# Editing an antibody Fv against a bichir NLRP1b-like protein

The binder covered a surface of strands and loops where exposed hydrophobic side chains lay beside polar residues and an acidic tail. The target was NACHT, LRR and PYD domains-containing protein 1b allele 4-like, from Polypterus senegalus.

Target: MPHCSLSDCGLTSGCSSSLSSVLSSPHSQLTELILSINKLGDSGARQLHEGLRTPNCKLKTLWLQFNEVSESEKKNLRSLQEELNRTGRQVIISTEED

Starting Fv: VH: QVQLQQSGAELVKPGASVKLSCTPSGFPGRAYILQWVKQRPEQGLEWIGRILPAKDKIKYDPKFQGKATITADTSSNTAYLQLSSLTSEDTAVYYCASIYFRSPAEFFIQYWGQGTTVTVSS VL: DIEMTQSPSSLGVSVGEKVTMSCKSSQNLYDSEIQKNRLAWYQQKPGQSPKLLIYWGSNRYSGVPDRFTGTGSGTDFTLTISSVKAEDLAVYYCQQNLNGLYTFGAGTKLELK

Computed backbone of the complex, before any changes:
Amino acid sequence: MPHCSLSDCGLTSGCSSSLSSVLSSPHSQLTELILSINKLGDSGARQLHEGLRTPNCKLKTLWLQFNEVSESEKKNLRSLQEELNRTGRQVIISTEED
Amino acid sequence: QVQLQQSGAELVKPGASVKLSCTPSGFPGRAYILQWVKQRPEQGLEWIGRILPAKDKIKYDPKFQGKATITADTSSNTAYLQLSSLTSEDTAVYYCASIYFRSPAEFFIQYWGQGTTVTVSS
Amino acid sequence: DIEMTQSPSSLGVSVGEKVTMSCKSSQNLYDSEIQKNRLAWYQQKPGQSPKLLIYWGSNRYSGVPDRFTGTGSGTDFTLTISSVKAEDLAVYYCQQNLNGLYTFGAGTKLELK
């Protein structure tokens, strides 16, 4: 399975548009993306949210723990996960730190 | 292969302090939380606390507030447990353990070090 | 604080017997946000470090034989060994992790008769 780990790489929301573009690309084979322990923030989370929504996205697991994401935005991501699963995508978006 | 290498056995006197170390290796990145667990002779496991070294985020069981100090040094990739004001009740094996987030068993301890025996003896 | 109560404290068995041990929590361990029970079982053989057996109440960890089964929900959990082997001589600990604080039960010691 194609997977990528960028945990603890100092990533900020500035990287999120590039990551979102990879997720939306029809040529990407990425099924697991590990972004734990970065600094993406709510802005970065929202950009990944949009990439995940695209029909071309093949991602099955996204790890976002410890990224300075607010509880409000974590709830938005949980709602996205539920929505995508109802459409048959079987996606896990992990944001829980405890 | 993931390993948690712990420092060697300690023989110490009551009232002293001791500092134990744990050096993880074999993780594909730093997406882990290190835990410290105490086990007194012939007794059960007691969770002391945890540290996320990359963010220096620490949490303690309230019973160990003031007894234990957990730190990490990113330059040496080593976590430490310091125990202060030692008494005979601190005689135990101390385990370094870890949670690795890239696992279906996330939030549960998946890897354990060999343990460090601390003996407090006058 | 969440208290974890294991029973019995020790249990004598013969090879091939079915074994059941109990773990009870003072609070409901079902986490509705993730829809899972925050309960694990660990095995500690004599002279060894503990090892994870069961996570999320019922999931076997990698390499754990299928004779080990975790069941239960909420406050009441059971570990079952369907046919005990000599290598199963150990102390078994349950553990909760609700709210990022960890509590182990006192353990159930499995002894051969």

Numbering ran sequentially along each chain, not by an antibody scheme. Binder residues are marked VH or VL; unmarked residues are the target's. Structures were modelled, and every binding outcome was a prediction rather than a measurement. Each variant was built from and compared with the incumbent, the best design so far.

## 1. VH positions 101 and 102

F to A at position 101 with R to Y at position 102, versus the incumbent: a predicted tie, so neither was kept. VH A101 gave up packing against F66, while VH Y102 lay against I34, S36 and W63 and hydrogen-bonded to S7. The pose shifted, and gains may have offset losses.

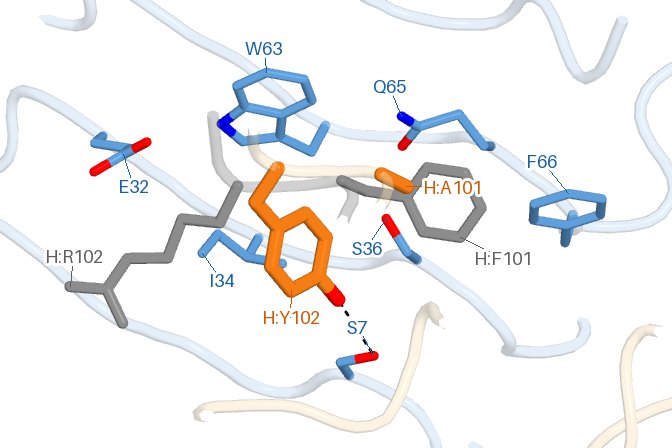
VH F to A at position 101 and R to Y at position 102 (old gray, new orange), with target S7, I34, W63 and F66 in blue. In every panel, a dashed line is a polar contact in that particular model; the description keeps to bonds found in a majority of the models.

## 2. VH position 102

R to H at position 102 appeared highly beneficial to predicted binding and was carried forward. Arginine had only grazed I34; histidine nestled against I34, S36 and W63 and hydrogen-bonded to S36. The VH F101 backbone also gained a hydrogen bond to Q65. A compact polar ring seemed to suit this partly hydrophobic patch.

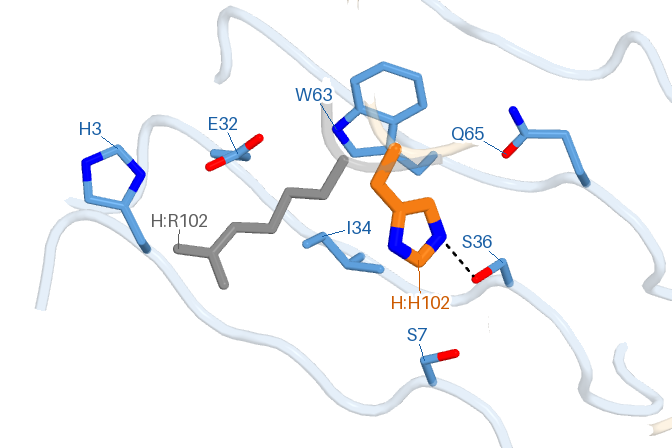
VH R to H at position 102, with I34, S36 and W63.

## 3. VH position 101

With F to Y at position 101, the binder plausibly bound worse, by prediction. Phenylalanine had contacted I37, Q65 and F66. Tyrosine left I37 and hydrogen-bonded to the E97 backbone, while VH R50 lost its own bond there. The added hydroxyl may have disturbed an already favorable arrangement.

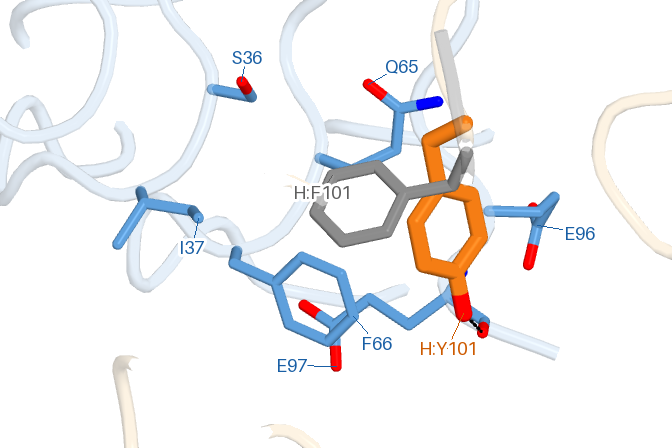
VH F to Y at position 101, with I37, Q65, F66 and E97.

## 4. VH positions 102 and 103

The binder bearing H to Y at position 102 and S to T at position 103 was predicted to stick far worse than the incumbent. Tyrosine kept histidine's packing partners but hydrogen-bonded to S7 instead of S36, and VH F101 lost its hold on Q65. VH position 103 still only brushed W63. Neither edit was isolated.

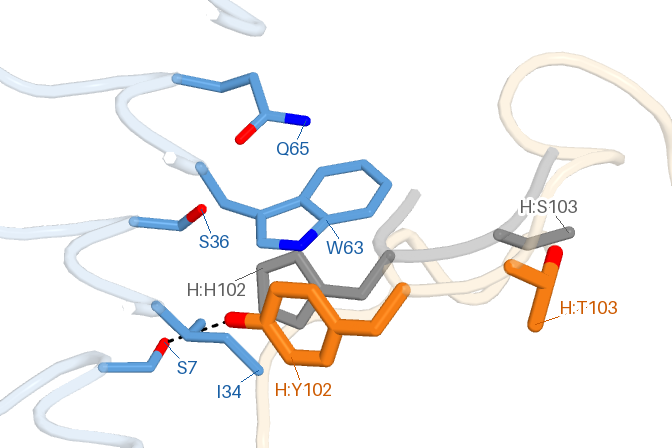
VH H to Y at position 102 and S to T at position 103, with S7, S36 and W63.

## 5. VH position 54

Were A to R at position 54 adopted, recognition was expected to deteriorate sharply. Alanine had rested against I37. Arginine instead formed a salt bridge with D8, while VH R30 lost its own, so the new charge apparently just replaced an existing partner. The VH F101 backbone bond to Q65 also disappeared.

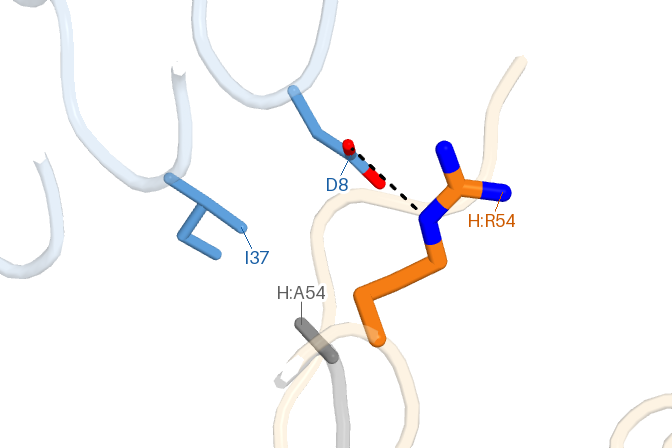
VH A to R at position 54, with D8 and I37.

## 6. VH positions 101 and 103

F to Y at position 101 with S to Y at position 103: a large predicted advantage to the incumbent. VH Y101 retained only F66, VH Y103 merely skimmed E32, and VH H102 lost its S36 bond and W63 packing. Two larger side chains may have crowded the histidine between them.

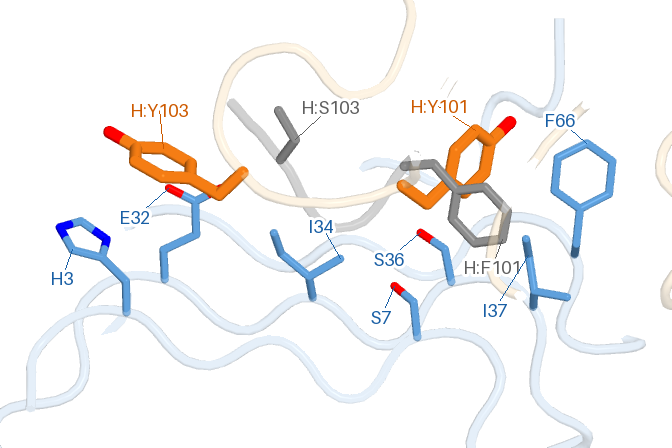
VH F to Y at position 101 and S to Y at position 103, with E32, S36 and F66, the old binder overlaid on the new pose.

## 7. VL position 38

R to F at position 38 appeared detrimental to modelled binding. Arginine had donated a hydrogen bond to the D98 backbone. Phenylalanine, lacking both donor and charge, scarcely reached D98 and seemed a poor match for the acidic tail.

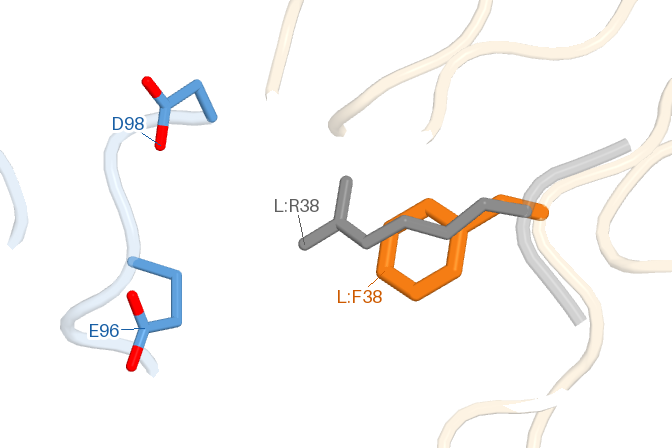
VL R to F at position 38, with E96 and D98.

## 8. VH position 50 and VL position 99

With VH R to G at position 50 and VL N to S at position 99, predicted binding was far worse. Glycine surrendered arginine's D98 salt bridge and E97 backbone bond, and the binder shifted. VL position 99 stayed marginal to D98, making the lost arginine the likelier, though unproven, cause.

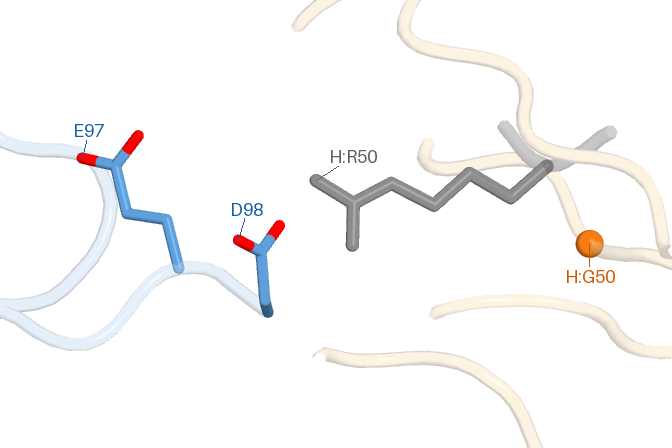
VH R to G at position 50, with E97 and D98.

## 9. VH position 107 and VL position 35

The binder bearing VH F to L at position 107 and VL Q to R at position 35 was predicted to stick better, and became the incumbent. Leucine preserved packing along E96, E97 and D98. Arginine turned a glancing contact with helical E82 into a salt bridge. Charge pairing was a plausible explanation, but the edits were not separated.

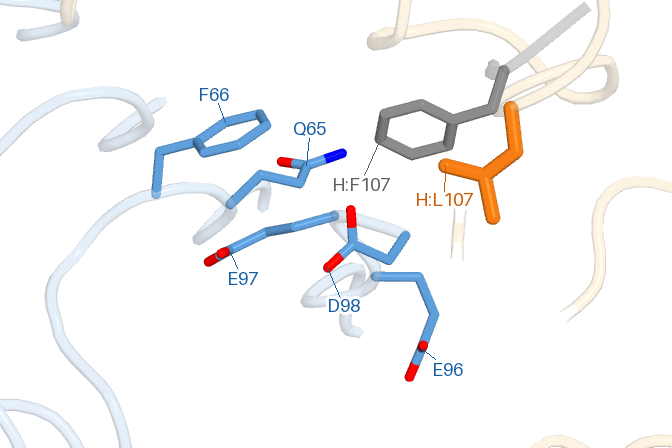
VH F to L at position 107, with E96, E97 and D98.

## 10. VL position 34

With I to L at position 34 made, recognition was expected to improve, and the edit was kept. Isoleucine had touched R78 and E96; leucine kept only E96, while VL E33 gained packing against R78. These contacts did not clearly explain the gain.

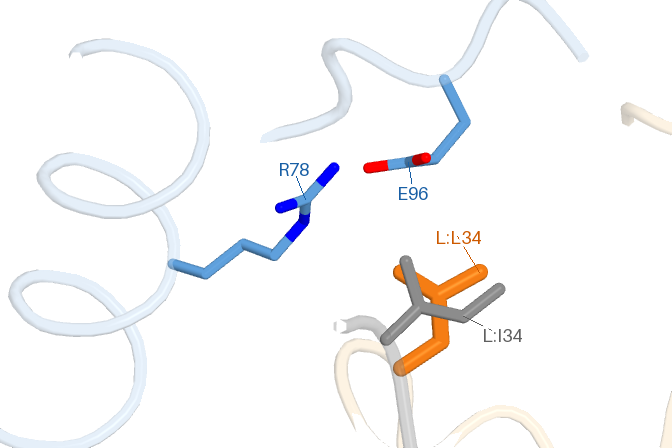
VL I to L at position 34, with R78 and E96.

## 11. VH positions 101 and 106

F to Y at position 101 with E to L at position 106: the predicted advantage lay heavily with the incumbent. Leucine exchanged glutamate's hydrogen bonds to Q65 and S94 for packing against I34 and W63. The pose moved, and VH Y101 left Q65 and F66, its backbone bonding to S5 and S7.

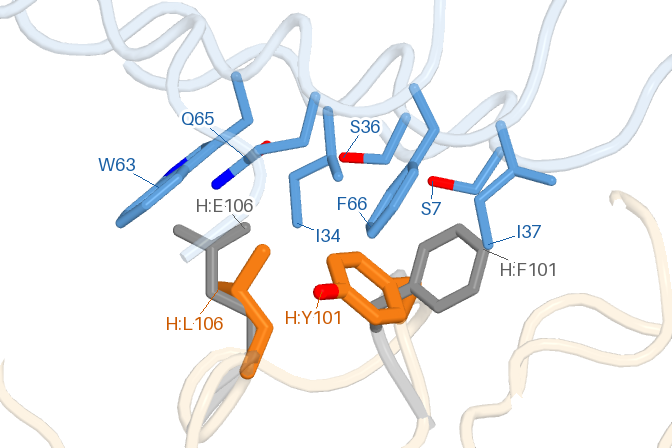
VH F to Y at position 101 and E to L at position 106, with S7, I34, W63 and Q65, the old binder overlaid on the new pose.

## 12. VH position 101 and VL position 33

VH F to Y at position 101 with VL E to Y at position 33 appeared strongly detrimental to predicted binding. VH Y101 again bonded to the E97 backbone in place of VH R50. VL Y33 lay against K75 and R78 but could not reproduce glutamate's R78 salt bridge. Both changes may have contributed.

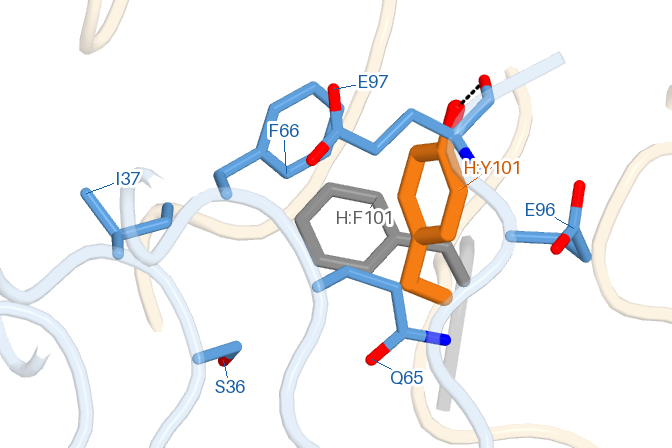
VH F to Y at position 101, with Q65, F66 and E97.

## 13. VH position 101 and VL position 102

With VH F to Y at position 101 and VL Y to R at position 102, the binder was computed to bind worse. The E97 backbone bond once more passed from VH R50 to VH Y101. VL position 102, previously without stable contact, just grazed D98. A new salt bridge between VL R38 and E96 apparently did not compensate.

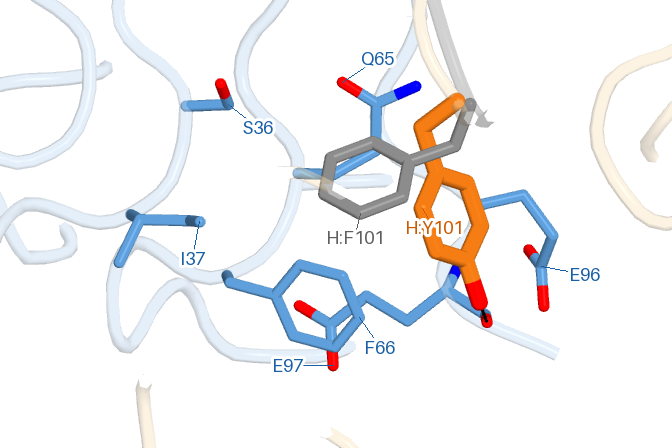
VH F to Y at position 101, with F66, E96 and E97.

## 14. VH position 106

The binder bearing E to L at position 106 alone was predicted to stick far worse than the incumbent. Bonds to Q65 and S94 again gave way to contact with I34 and W63, and the shifted binder lost the bridge from VH R30 to D8. Glutamate's directional bonds probably held an alignment that hydrophobic contact could not.

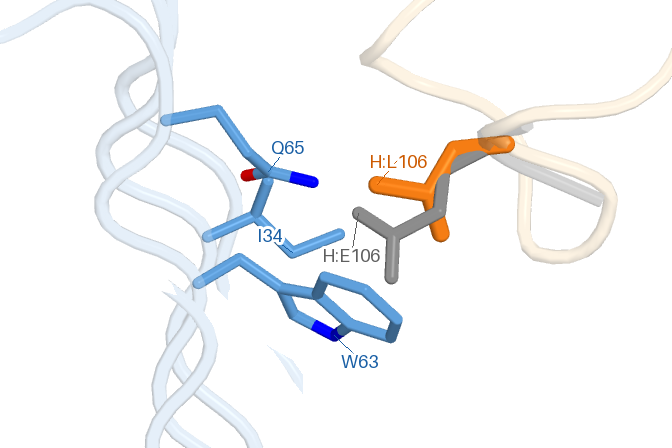
VH E to L at position 106, with I34, W63 and Q65, the old binder overlaid on the new pose.

## 15. VH positions 29 and 106

Were G to H at position 29 and E to L at position 106 adopted, recognition was expected to deteriorate greatly. Glycine had made no lasting contact, and histidine only skirted S7, D8 and C9. Leucine repeated its exchange of hydrogen bonds for packing, and the pose shifted again.

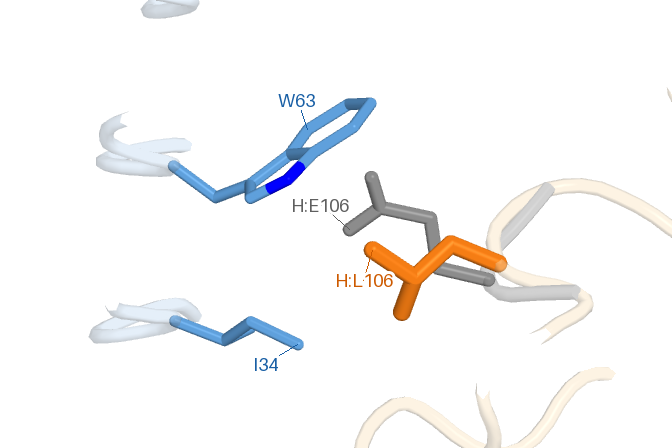
VH E to L at position 106, with I34 and W63, the old binder overlaid on the new pose.

## 16. VL position 33

E to Y at position 33 alone: predicted advantage to the incumbent. Tyrosine contacted R78 and E96, hydrogen-bonded to the K74 backbone, and bonded to R78 through its own backbone. These additions seemed worth less than glutamate's salt bridge with R78.

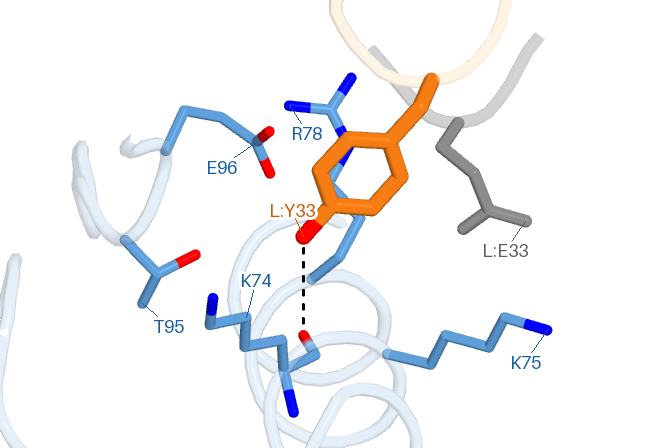
VL E to Y at position 33, with K74, R78 and E96.

## The resulting design

Variant 10 was the overall best, predicted to bind far better than the start, with a confidently modelled interface. VH carried R to H at position 102 and F to L at position 107; VL carried I to L at position 34 and Q to R at position 35.

Final Fv: VH: QVQLQQSGAELVKPGASVKLSCTPSGFPGRAYILQWVKQRPEQGLEWIGRILPAKDKIKYDPKFQGKATITADTSSNTAYLQLSSLTSEDTAVYYCASIYFHSPAELFIQYWGQGTTVTVSS VL: DIEMTQSPSSLGVSVGEKVTMSCKSSQNLYDSELRKNRLAWYQQKPGQSPKLLIYWGSNRYSGVPDRFTGTGSGTDFTLTISSVKAEDLAVYYCQQNLNGLYTFGAGTKLELK

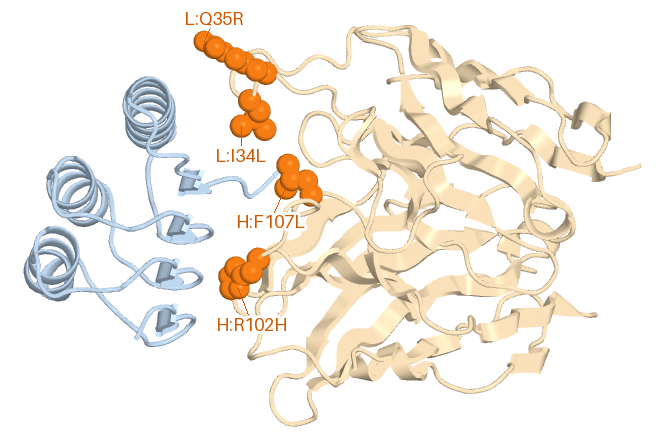
The final complex, target pale blue and binder pale orange, with side chains differing from the start as orange spheres.

## What the predictions favored

At the center, the predictions favored phenylalanine at VH 101 against I37, Q65 and F66, a compact polar ring at VH 102 against I34, S36 and W63, and glutamate at VH 106 bonding to Q65 and S94. VH I33 and VH L52 added hydrophobic cover for F66, and the small VH A54 fitted against I37.

Around that center, they favored complementary charge and hydrogen bonding: VH R50, VH K57, VH K59 and VL R38 along the acidic tail, VH R30 at D8, VL E33 at R78 and VL R35 at E82. Leucines at VH 107 and VL 34 sat against E96.

They disfavored tyrosine at VH 101, arginine at VH 54, and trading charged anchors for hydrophobic or aromatic side chains, even where the trade brought new contacts.